The target is a bacterial GIY-YIG domain-containing protein, and the sequence used here may represent just one domain of it.

Target sequence: MTWYFYVVQTVKGALYAGITTNVRRRYHEHVTGSRKAAKFLRANPPSKLVFKCRIGSRSLALKVEYRFKRLPKRSKEAIIRTGVLHFDRKSGEIQQ

The site comprised one face of a helix, a neighbouring strand and the loop leading into that strand. The binder was a 120-residue nanobody.

Starting sequence: DVQLVESGGGLVQAGGSLGLSCAASGTISNVDAAGWYRQAPGKQREMVATSRKGGPPKYADSAKGRFTISRDNAKNTVYLQMNSLKPEDTAVYYCNYLIERYSVYLEAYWGQGTQVTVSS

Predicted starting complex, target first:
């Protein structure tokens, strides 16, 4: 199964990052606010899917998600604005 | 770009009925889903009913058999007929449209909400 990295913006402008095998399904789960939805997005309604990127393995997707979450805000915003995410296929390190 | 206006809320006695409507304005294309959600004080938002592209409507267990979602595509309006109302149905009801933009991105639009109050 192919894993994707994605970013959702909330109505109030906050960013939420996650991984999934199906971005459309996962986004719908977040919008519905079900028990499957992320706790943060149940409390902060989703507005917009602002980024998605095919990663590959679950292990690599988890590494990319971890690294992205620790990026400075301006770096996260740049990735979203450009629509481009460069990462090392072994370590998941995000390259500027 | 898309604005949603809910109407039809109000105060009703237990056992009564209300019809909600939600008119969408602006350029509306590629509607993936439209639906109704509710939030009672101190509780999380929950899905009530959704009308999705290419499938049957879905209902929360609490709504099945009592509520009916429908759409008028010519008016870009989604409806919720609520029958056999209970005090537990008291909440602010929000409509939601999921719209696909640029073939890849989804956007969720939310109405401002309409109050439904069911007295015992």
């Amino acid at each position: 199964m192919t894993w994707y990295f994605y970013v959702v913006q909330t109505v109030k402008g906050a960013l939420y990052a996650g991984i999934t095998t199906n971005v459309r399904r996962r986004y719908h789960e977040h919008v519905t606010g079900s028990r499957k939805a992320a706790k943060f997005l149940r409390a902060n309604p989703p507005s917009k899917l602002v980024f998605k990127c095919r990663i590959g393995s679950r292990s690599l997707a988890l590494k990319v998600e971890y690294r992205f979450k620790r990026l400075p805000k301006r770096s996260k915003e740049a990735i979203i604005r450009t629509g481009v995410l460069h990462f090392d296929r072994k370590s998941g390190e995000i390259q500027q | 770009d898309v604005q949603l206006v809910e109407s039809g809320g109000g105060l009703v006695q237990a056992g009564g009925s209300l019809g909600l409507s939600c008119a969408a304005s602006g350029t509306i294309s590629n509607v993936d889903a439209a639906g109704w959600y509710r939030q009672a004080p101190g509780k999380q938002r929950e899905m009530v009913a959704t009308s999705r592209k290419g499938g049957p409507p879905k209902y929360a267990d609490s709504a099945k058999g009592r509520f009916t979602i429908s759409r008028d595509n010519a008016k870009n309006t989604v409806y919720l007929q609520m029958n056999s109302l209970k005090p537990e149905d008291t909440a602010v009801y929000y409509c939601n449209y999921l719209i696909e933009r640029y073939s890849v991105y989804l956007e969720a639009y939310w109405g401002q909400g309409t109050q439904v109050t069911v007295s015992s």

All structures and outcomes described here were computed, and none was measured in an experiment. Residues are numbered sequentially along each chain, without an antibody numbering scheme, and every edit was made in the binder.

At the start, binder Asp32 and Glu100 formed salt bridges with Arg24 on the target helix, while binder Leu98 lay against target His28 and Val31. In CDR3, the backbones of Leu106 and Ala108 hydrogen-bonded to the target strand at Leu49 and Ser47. Framework residues Tyr37, Gln44, Arg45 and Trp110 also reached the target.

## Mutant 1: positions 107 and 108

Glu107→Tyr with Ala108→Ile gave a far poorer predicted binder than the starting design, which remained the current lead. Glu107 had rested on target Lys48, and the Ala108 backbone had bonded to target Tyr27 and Ser47. The mutant could not be placed reliably, so crowding of those bonds by bulkier side chains is only a possibility.

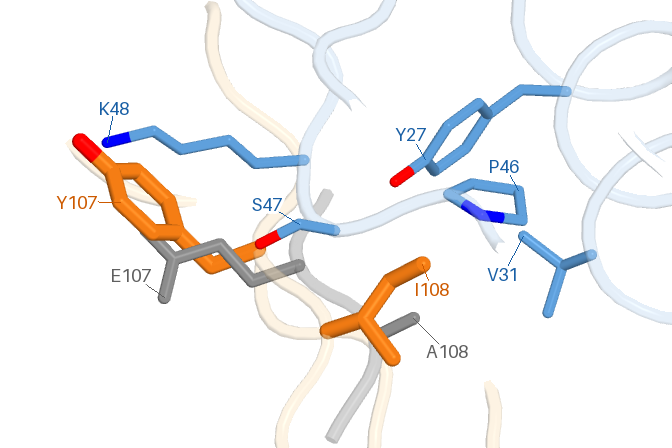
Glu107→Tyr and Ala108→Ile, with old side chains in gray, new ones in orange, and target residues including Tyr27, Ser47 and Lys48 in blue. Here and below, any dashes link polar atoms that lie close in one sampled model; the text follows the consensus of the predictions, so the two can differ.

## Mutant 2: positions 107 and 108

Glu107→Val and Ala108→Ser also made a much poorer predicted binder than the current lead. No dependable pose emerged. Serine may have put a hydroxyl where the alanine methyl had fitted against target Ser47, but its effect could not be separated from that of valine.

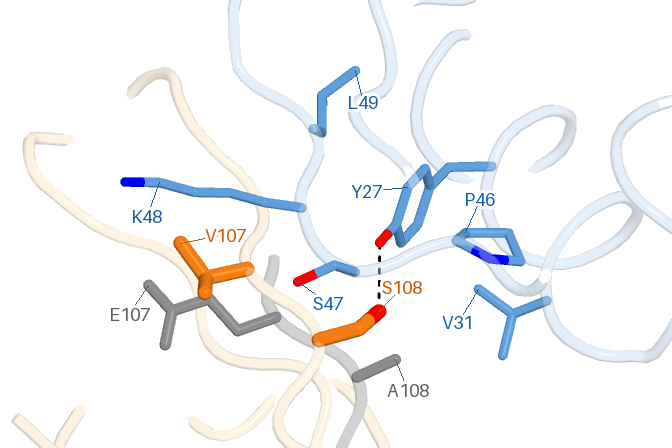
Glu107→Val and Ala108→Ser beside target Tyr27, Ser47, Lys48 and Leu49.

## Mutant 3: positions 100 and 105

With Glu100→Tyr and Tyr105→Gly, the nanobody was a poorer predicted binder. Its placement was uncertain, but the edits removed both the charge that had paired with target Arg24 and the ring that had covered target Leu49. Either loss could have mattered.

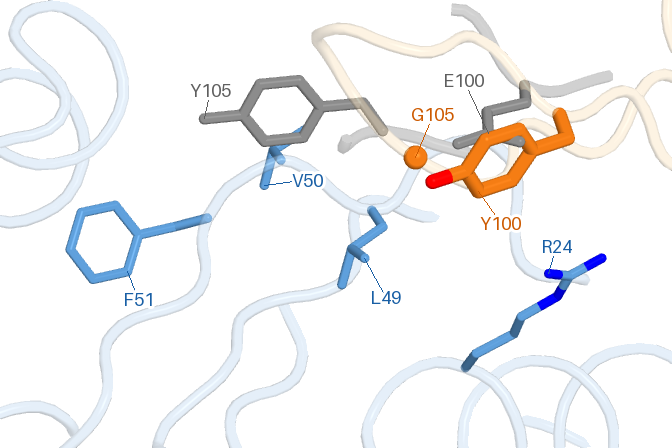
Glu100→Tyr and Tyr105→Gly near target Arg24, Leu49, Val50 and Phe51.

## Mutant 4: positions 105 and 106

Pairing Tyr105→Phe with Leu106→Val produced a far poorer predicted binder. Tyr105 had touched target Leu49, and Leu106 had reached target Arg24 and Tyr27. A shorter, β-branched valine might fall short of the helix, though there was no trustworthy pose to confirm this.

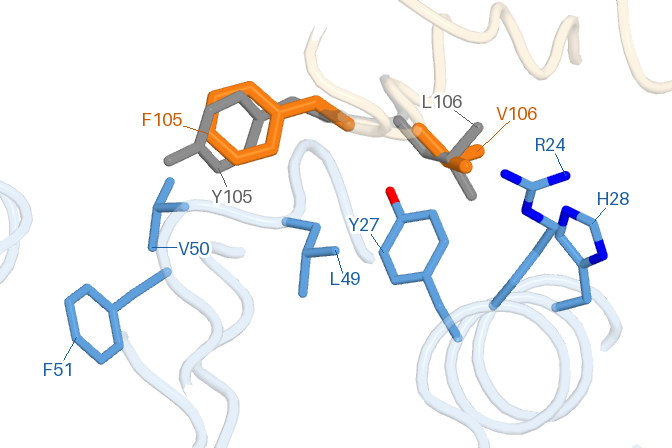
Tyr105→Phe and Leu106→Val with target Arg24, Tyr27, Leu49 and Phe51.

## Mutant 5: positions 32 and 96

The mutant carrying Asp32→Trp and Asn96→Ile was a much poorer predicted binder. Its binding geometry was unresolved. Asp32 had paired with target Arg24 and hydrogen-bonded to target His28, whereas Asn96 had only grazed target Val31. Loss of the aspartate therefore seems the likelier cause.

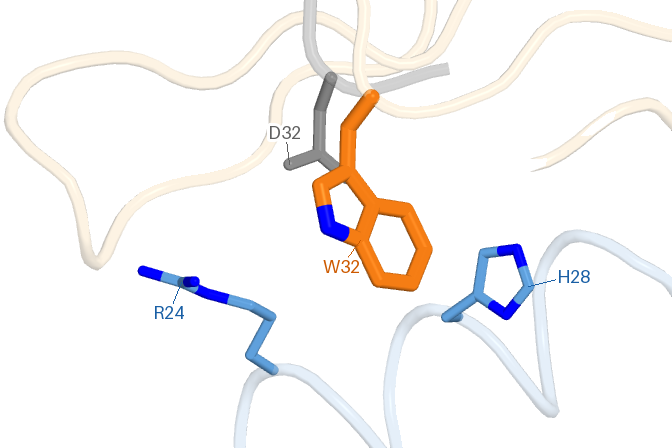
Asp32→Trp beside target Arg24 and His28.

## Mutant 6: positions 98 and 108

Leu98→Tyr plus Ala108→Asp yielded a far poorer predicted binder, leaving the starting design as the current lead. The new contacts could not be established. Tyrosine may have been too large for the space beside target His28 and Val31, and aspartate may have brought a charge into a sheltered spot near target Tyr27.

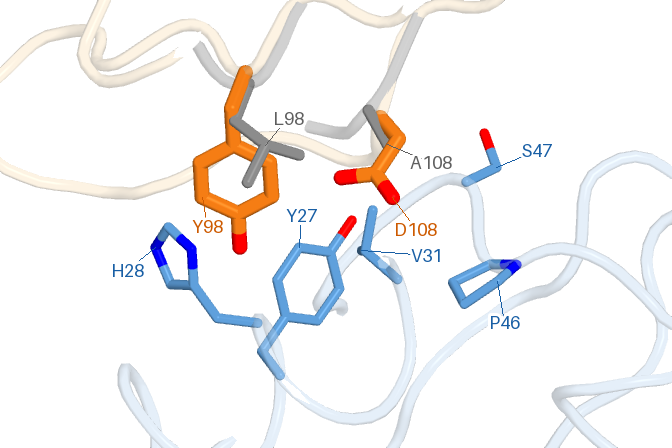
Leu98→Tyr and Ala108→Asp overlaid on the earlier design's pose, with target Tyr27, His28, Val31 and Ser47.

## Mutant 7: positions 33 and 107

Ala33→Met and Glu107→Val made a better predicted binder, and both edits passed into the current lead. Ala33 had made no lasting contact, but the longer methionine reached target His28 and Thr32. Val107 leaned on target Lys48 as glutamate had, while binder Ala108 lost its backbone bond to target Tyr27.

The added packing on the helix plausibly explains the gain, although neither edit was tested alone. Since mutant 2 also carried Val107, that residue evidently did not rule out a favourable result.

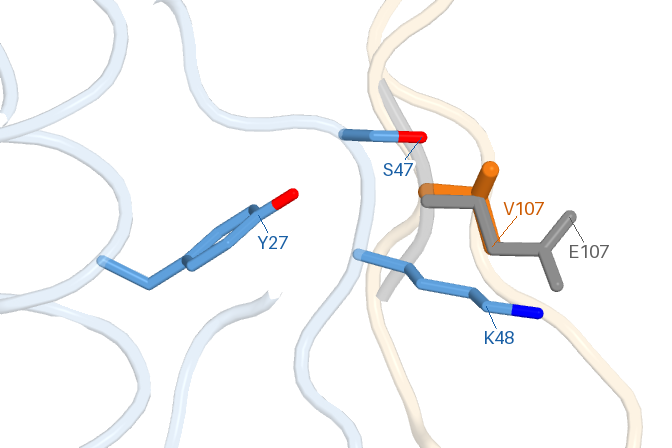
Glu107→Val next to target Tyr27, Ser47 and Lys48.

## Mutant 8: positions 98 and 104

Combining Leu98→Val with Val104→Pro gave a far better predicted binder, which became the current lead. Leu98 had by then been lying against target Tyr27 and His28, and valine instead met Tyr27 and Val31. Pro104, like the valine before it, only brushed the target. Elsewhere, binder Tyr105 gained contact with target Phe51, and binder Ala108 recovered its bond to target Tyr27.

These modest shifts do not fully explain so large a gain. Proline and β-branched valine both restrict the backbone, so they may have held CDR3 in a shape suited to the site.

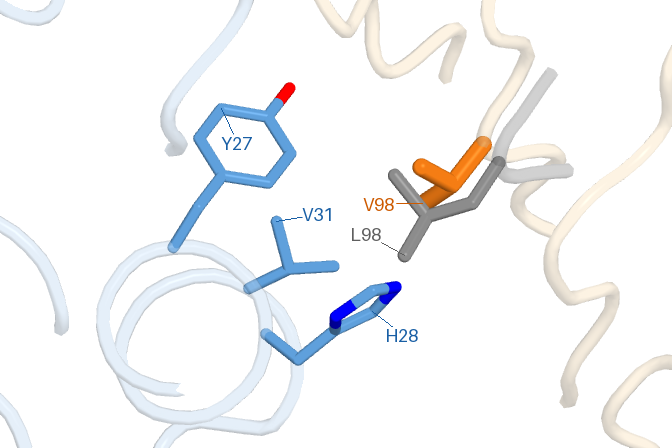
Leu98→Val with target Tyr27, His28 and Val31.

## Mutant 9: positions 100 and 105

Glu100→Ser with Tyr105→Gly left predicted binding about the same, and neither edit was kept. Serine replaced the salt bridge to target Arg24 with a hydrogen bond. Glycine gave up the tyrosine's packing on target Leu49, Val50 and Phe51, but binder Pro104 settled onto those same residues. That compensation may be why Gly105 was tolerated here, whereas mutant 3 lacked the proline and also differed at position 100.

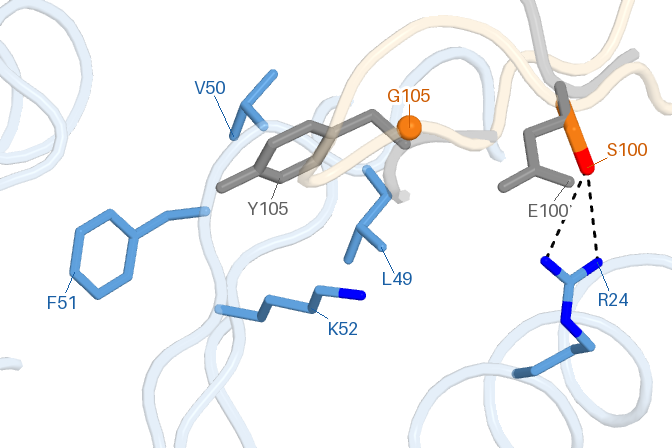
Glu100→Ser and Tyr105→Gly near target Arg24 and Leu49 through Lys52.

## Mutant 10: positions 106 and 108

Leu106→Phe and Ala108→Leu resulted in a better predicted binder, and both were carried forward in the current lead. Phe106 kept the contacts with target Arg24 and Tyr27 and added packing on Leu49, while Leu108 extended to target Val31. Both retained their backbone bonds to the strand. Binder Asp32 and Pro104 also gained packing, on target Arg24 and on target Lys48 and Val50, respectively.

Fuller hydrophobic filling between helix and strand apparently outweighed the costs: position 108 no longer bonded to target Tyr27, and binder Trp110 lost its contacts with target Val31, Pro45 and Pro46.

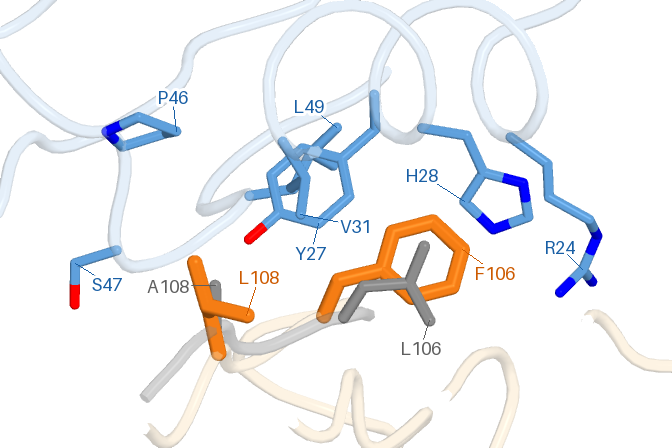
Leu106→Phe and Ala108→Leu among target Arg24, Tyr27, Val31, Ser47 and Leu49.

## Mutant 11: positions 106 and 107

Introducing Phe106→Lys and Val107→Glu made the nanobody a far poorer predicted binder. No reliable pose was found. Lysine would put a positive charge beside target Arg24 in place of a well-packed ring. That seems more damaging than restoring the original glutamate beside target Lys48.

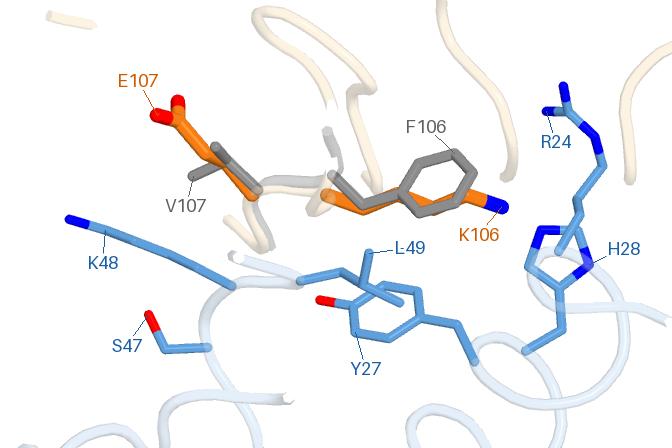
Phe106→Lys and Val107→Glu superimposed on the earlier design's pose, with target Arg24, Tyr27, Lys48 and Leu49.

## Mutant 12: positions 32 and 106

Asp32→Gly together with Phe106→Tyr gave a much poorer predicted binder. Glycine removed the side chain that had engaged target Arg24 and His28, and tyrosine added a hydroxyl to the ring lodged among target Arg24, Tyr27 and Leu49. With the pose uncertain, either edit could have been responsible.

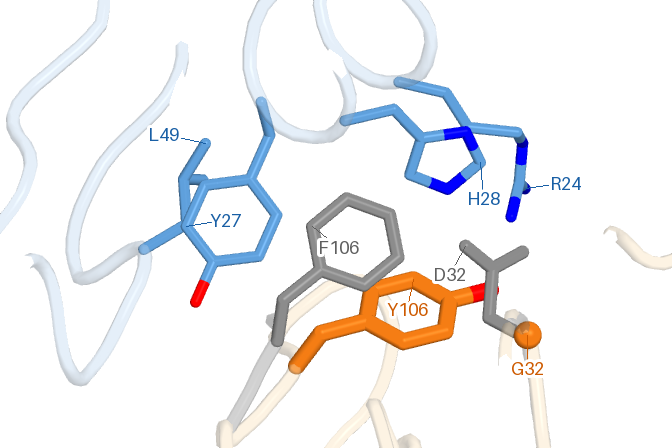
Asp32→Gly and Phe106→Tyr overlaid on the earlier design's pose, with target Arg24, Tyr27, His28 and Leu49.

## Mutant 13: positions 106 and 108

The combination of Phe106→Tyr and Leu108→Ile was a far poorer predicted binder. Both positions nevertheless kept their packing and backbone bonds, and isoleucine also touched target Tyr27 and Pro46. Binder Val98 lost contact with target Val31, and binder Glu100 lost its salt bridge to target Arg24, which gained a bond to the backbone of binder Lys53.

The contacts do not account for the size of the drop. A poorly accommodated hydroxyl at 106 or branching at 108 are both possible causes.

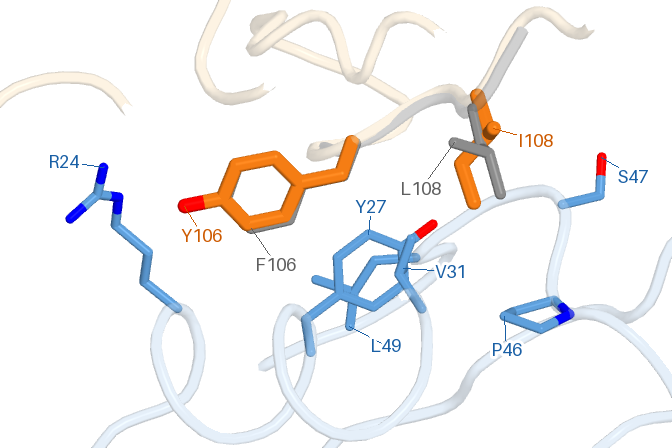
Phe106→Tyr and Leu108→Ile among target Arg24, Tyr27, Val31, Pro46 and Leu49.

## Mutant 14: positions 105 and 106

Tyr105→Thr and Phe106→Trp produced a comparable predicted binder, so the current lead stood. Threonine kept the backbone bond that Tyr105 had acquired to target Leu49 and still touched Lys52, but lost the packing on Leu49 and Phe51. Tryptophan preserved the phenylalanine's contacts and reached target Val23.

Binder Glu100 again lost its salt bridge, while binder Arg52 met target His28 and the binder Lys53 backbone bonded to target Arg24. The gains and losses may have cancelled.

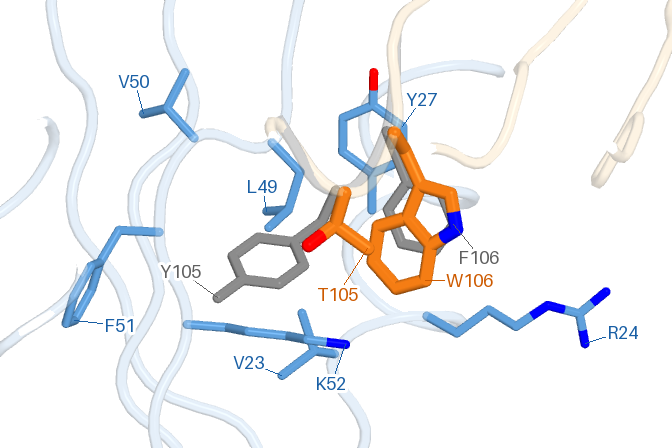
Tyr105→Thr and Phe106→Trp with target Val23, Arg24, Tyr27, Leu49 and Lys52.

## Mutant 15: positions 106 and 108

With Phe106→His and Leu108→Phe, the design was a much poorer predicted binder. It had no well-defined pose. The more polar histidine may have packed less well on target Tyr27 and Leu49, or a ring at 108 may have overfilled the space by target Val31.

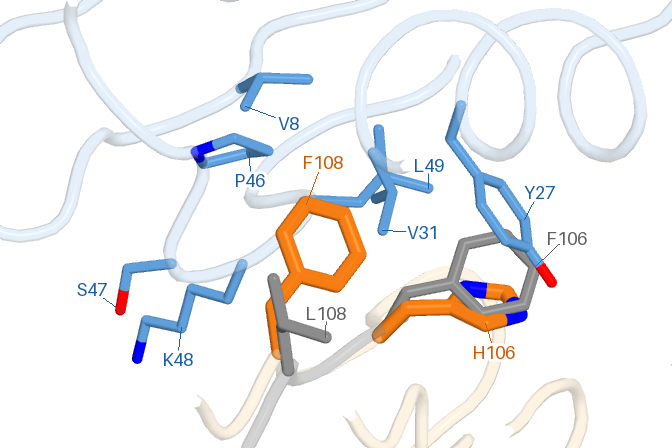
Phe106→His and Leu108→Phe near target Val8, Tyr27, Val31, Pro46 and Leu49.

## Mutant 16: positions 106 and 108

Phe106→Leu plus Leu108→Pro gave a far poorer predicted binder. Its placement was unreliable, but proline is the stronger suspect, because the sequence differed from mutant 8 only at position 108. Proline lacks an amide hydrogen and could have disrupted backbone pairing with target Ser47.

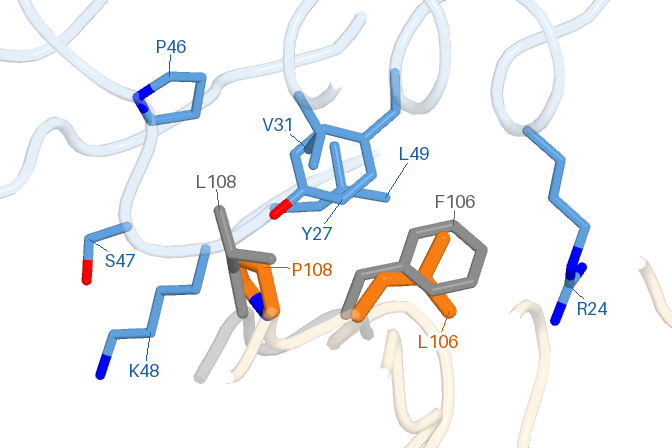
Phe106→Leu and Leu108→Pro beside target Arg24, Tyr27, Val31, Ser47 and Leu49.

## The resulting design and the target's preferences

Mutant 10 was the best design overall, and a far better predicted binder than the start, with a confidently modelled interface. It carried Ala33→Met, Leu98→Val, Val104→Pro, Leu106→Phe, Glu107→Val and Ala108→Leu.

Final sequence: DVQLVESGGGLVQAGGSLGLSCAASGTISNVDMAGWYRQAPGKQREMVATSRKGGPPKYADSAKGRFTISRDNAKNTVYLQMNSLKPEDTAVYYCNYVIERYSPYFVLYWGQGTQVTVSS

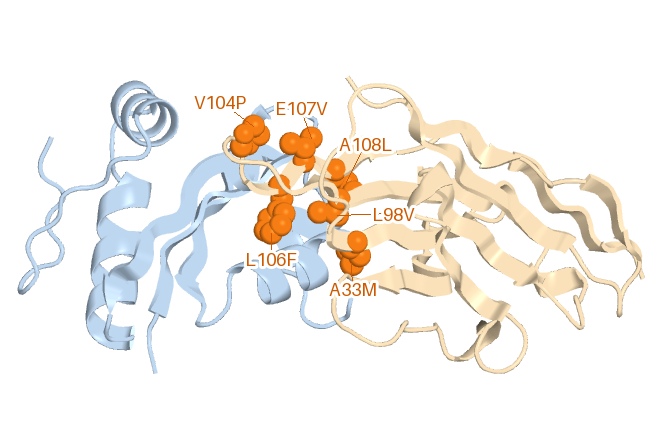
The whole final complex, with the target in pale blue, the binder in pale orange and side chains that differ from the start as orange spheres.

The predictions favoured a CDR3 that paired its backbone with target Ser47 and Leu49 while filling the space toward the helix with hydrophobic side chains. In the binder, that meant phenylalanine at 106 (or possibly tryptophan), leucine at 108 and a compact valine at 98, supported by Pro104 and Val107 along the strand. On the helix, they favoured binder Met33 against target His28, Val31 and Thr32, and an acidic Asp32 facing target Arg24 and His28. Binder positions 100 and 105 accepted smaller residues in the later leads.

Because edits came in pairs, these single-position preferences remain inferences. The predictions argued against replacing binder Asp32, against tyrosine at 98, and against valine, lysine, histidine or tyrosine at 106. At 108, they disfavoured mutants with a polar, charged, β-branched or aromatic side chain, or with a proline that could interrupt pairing with the target strand.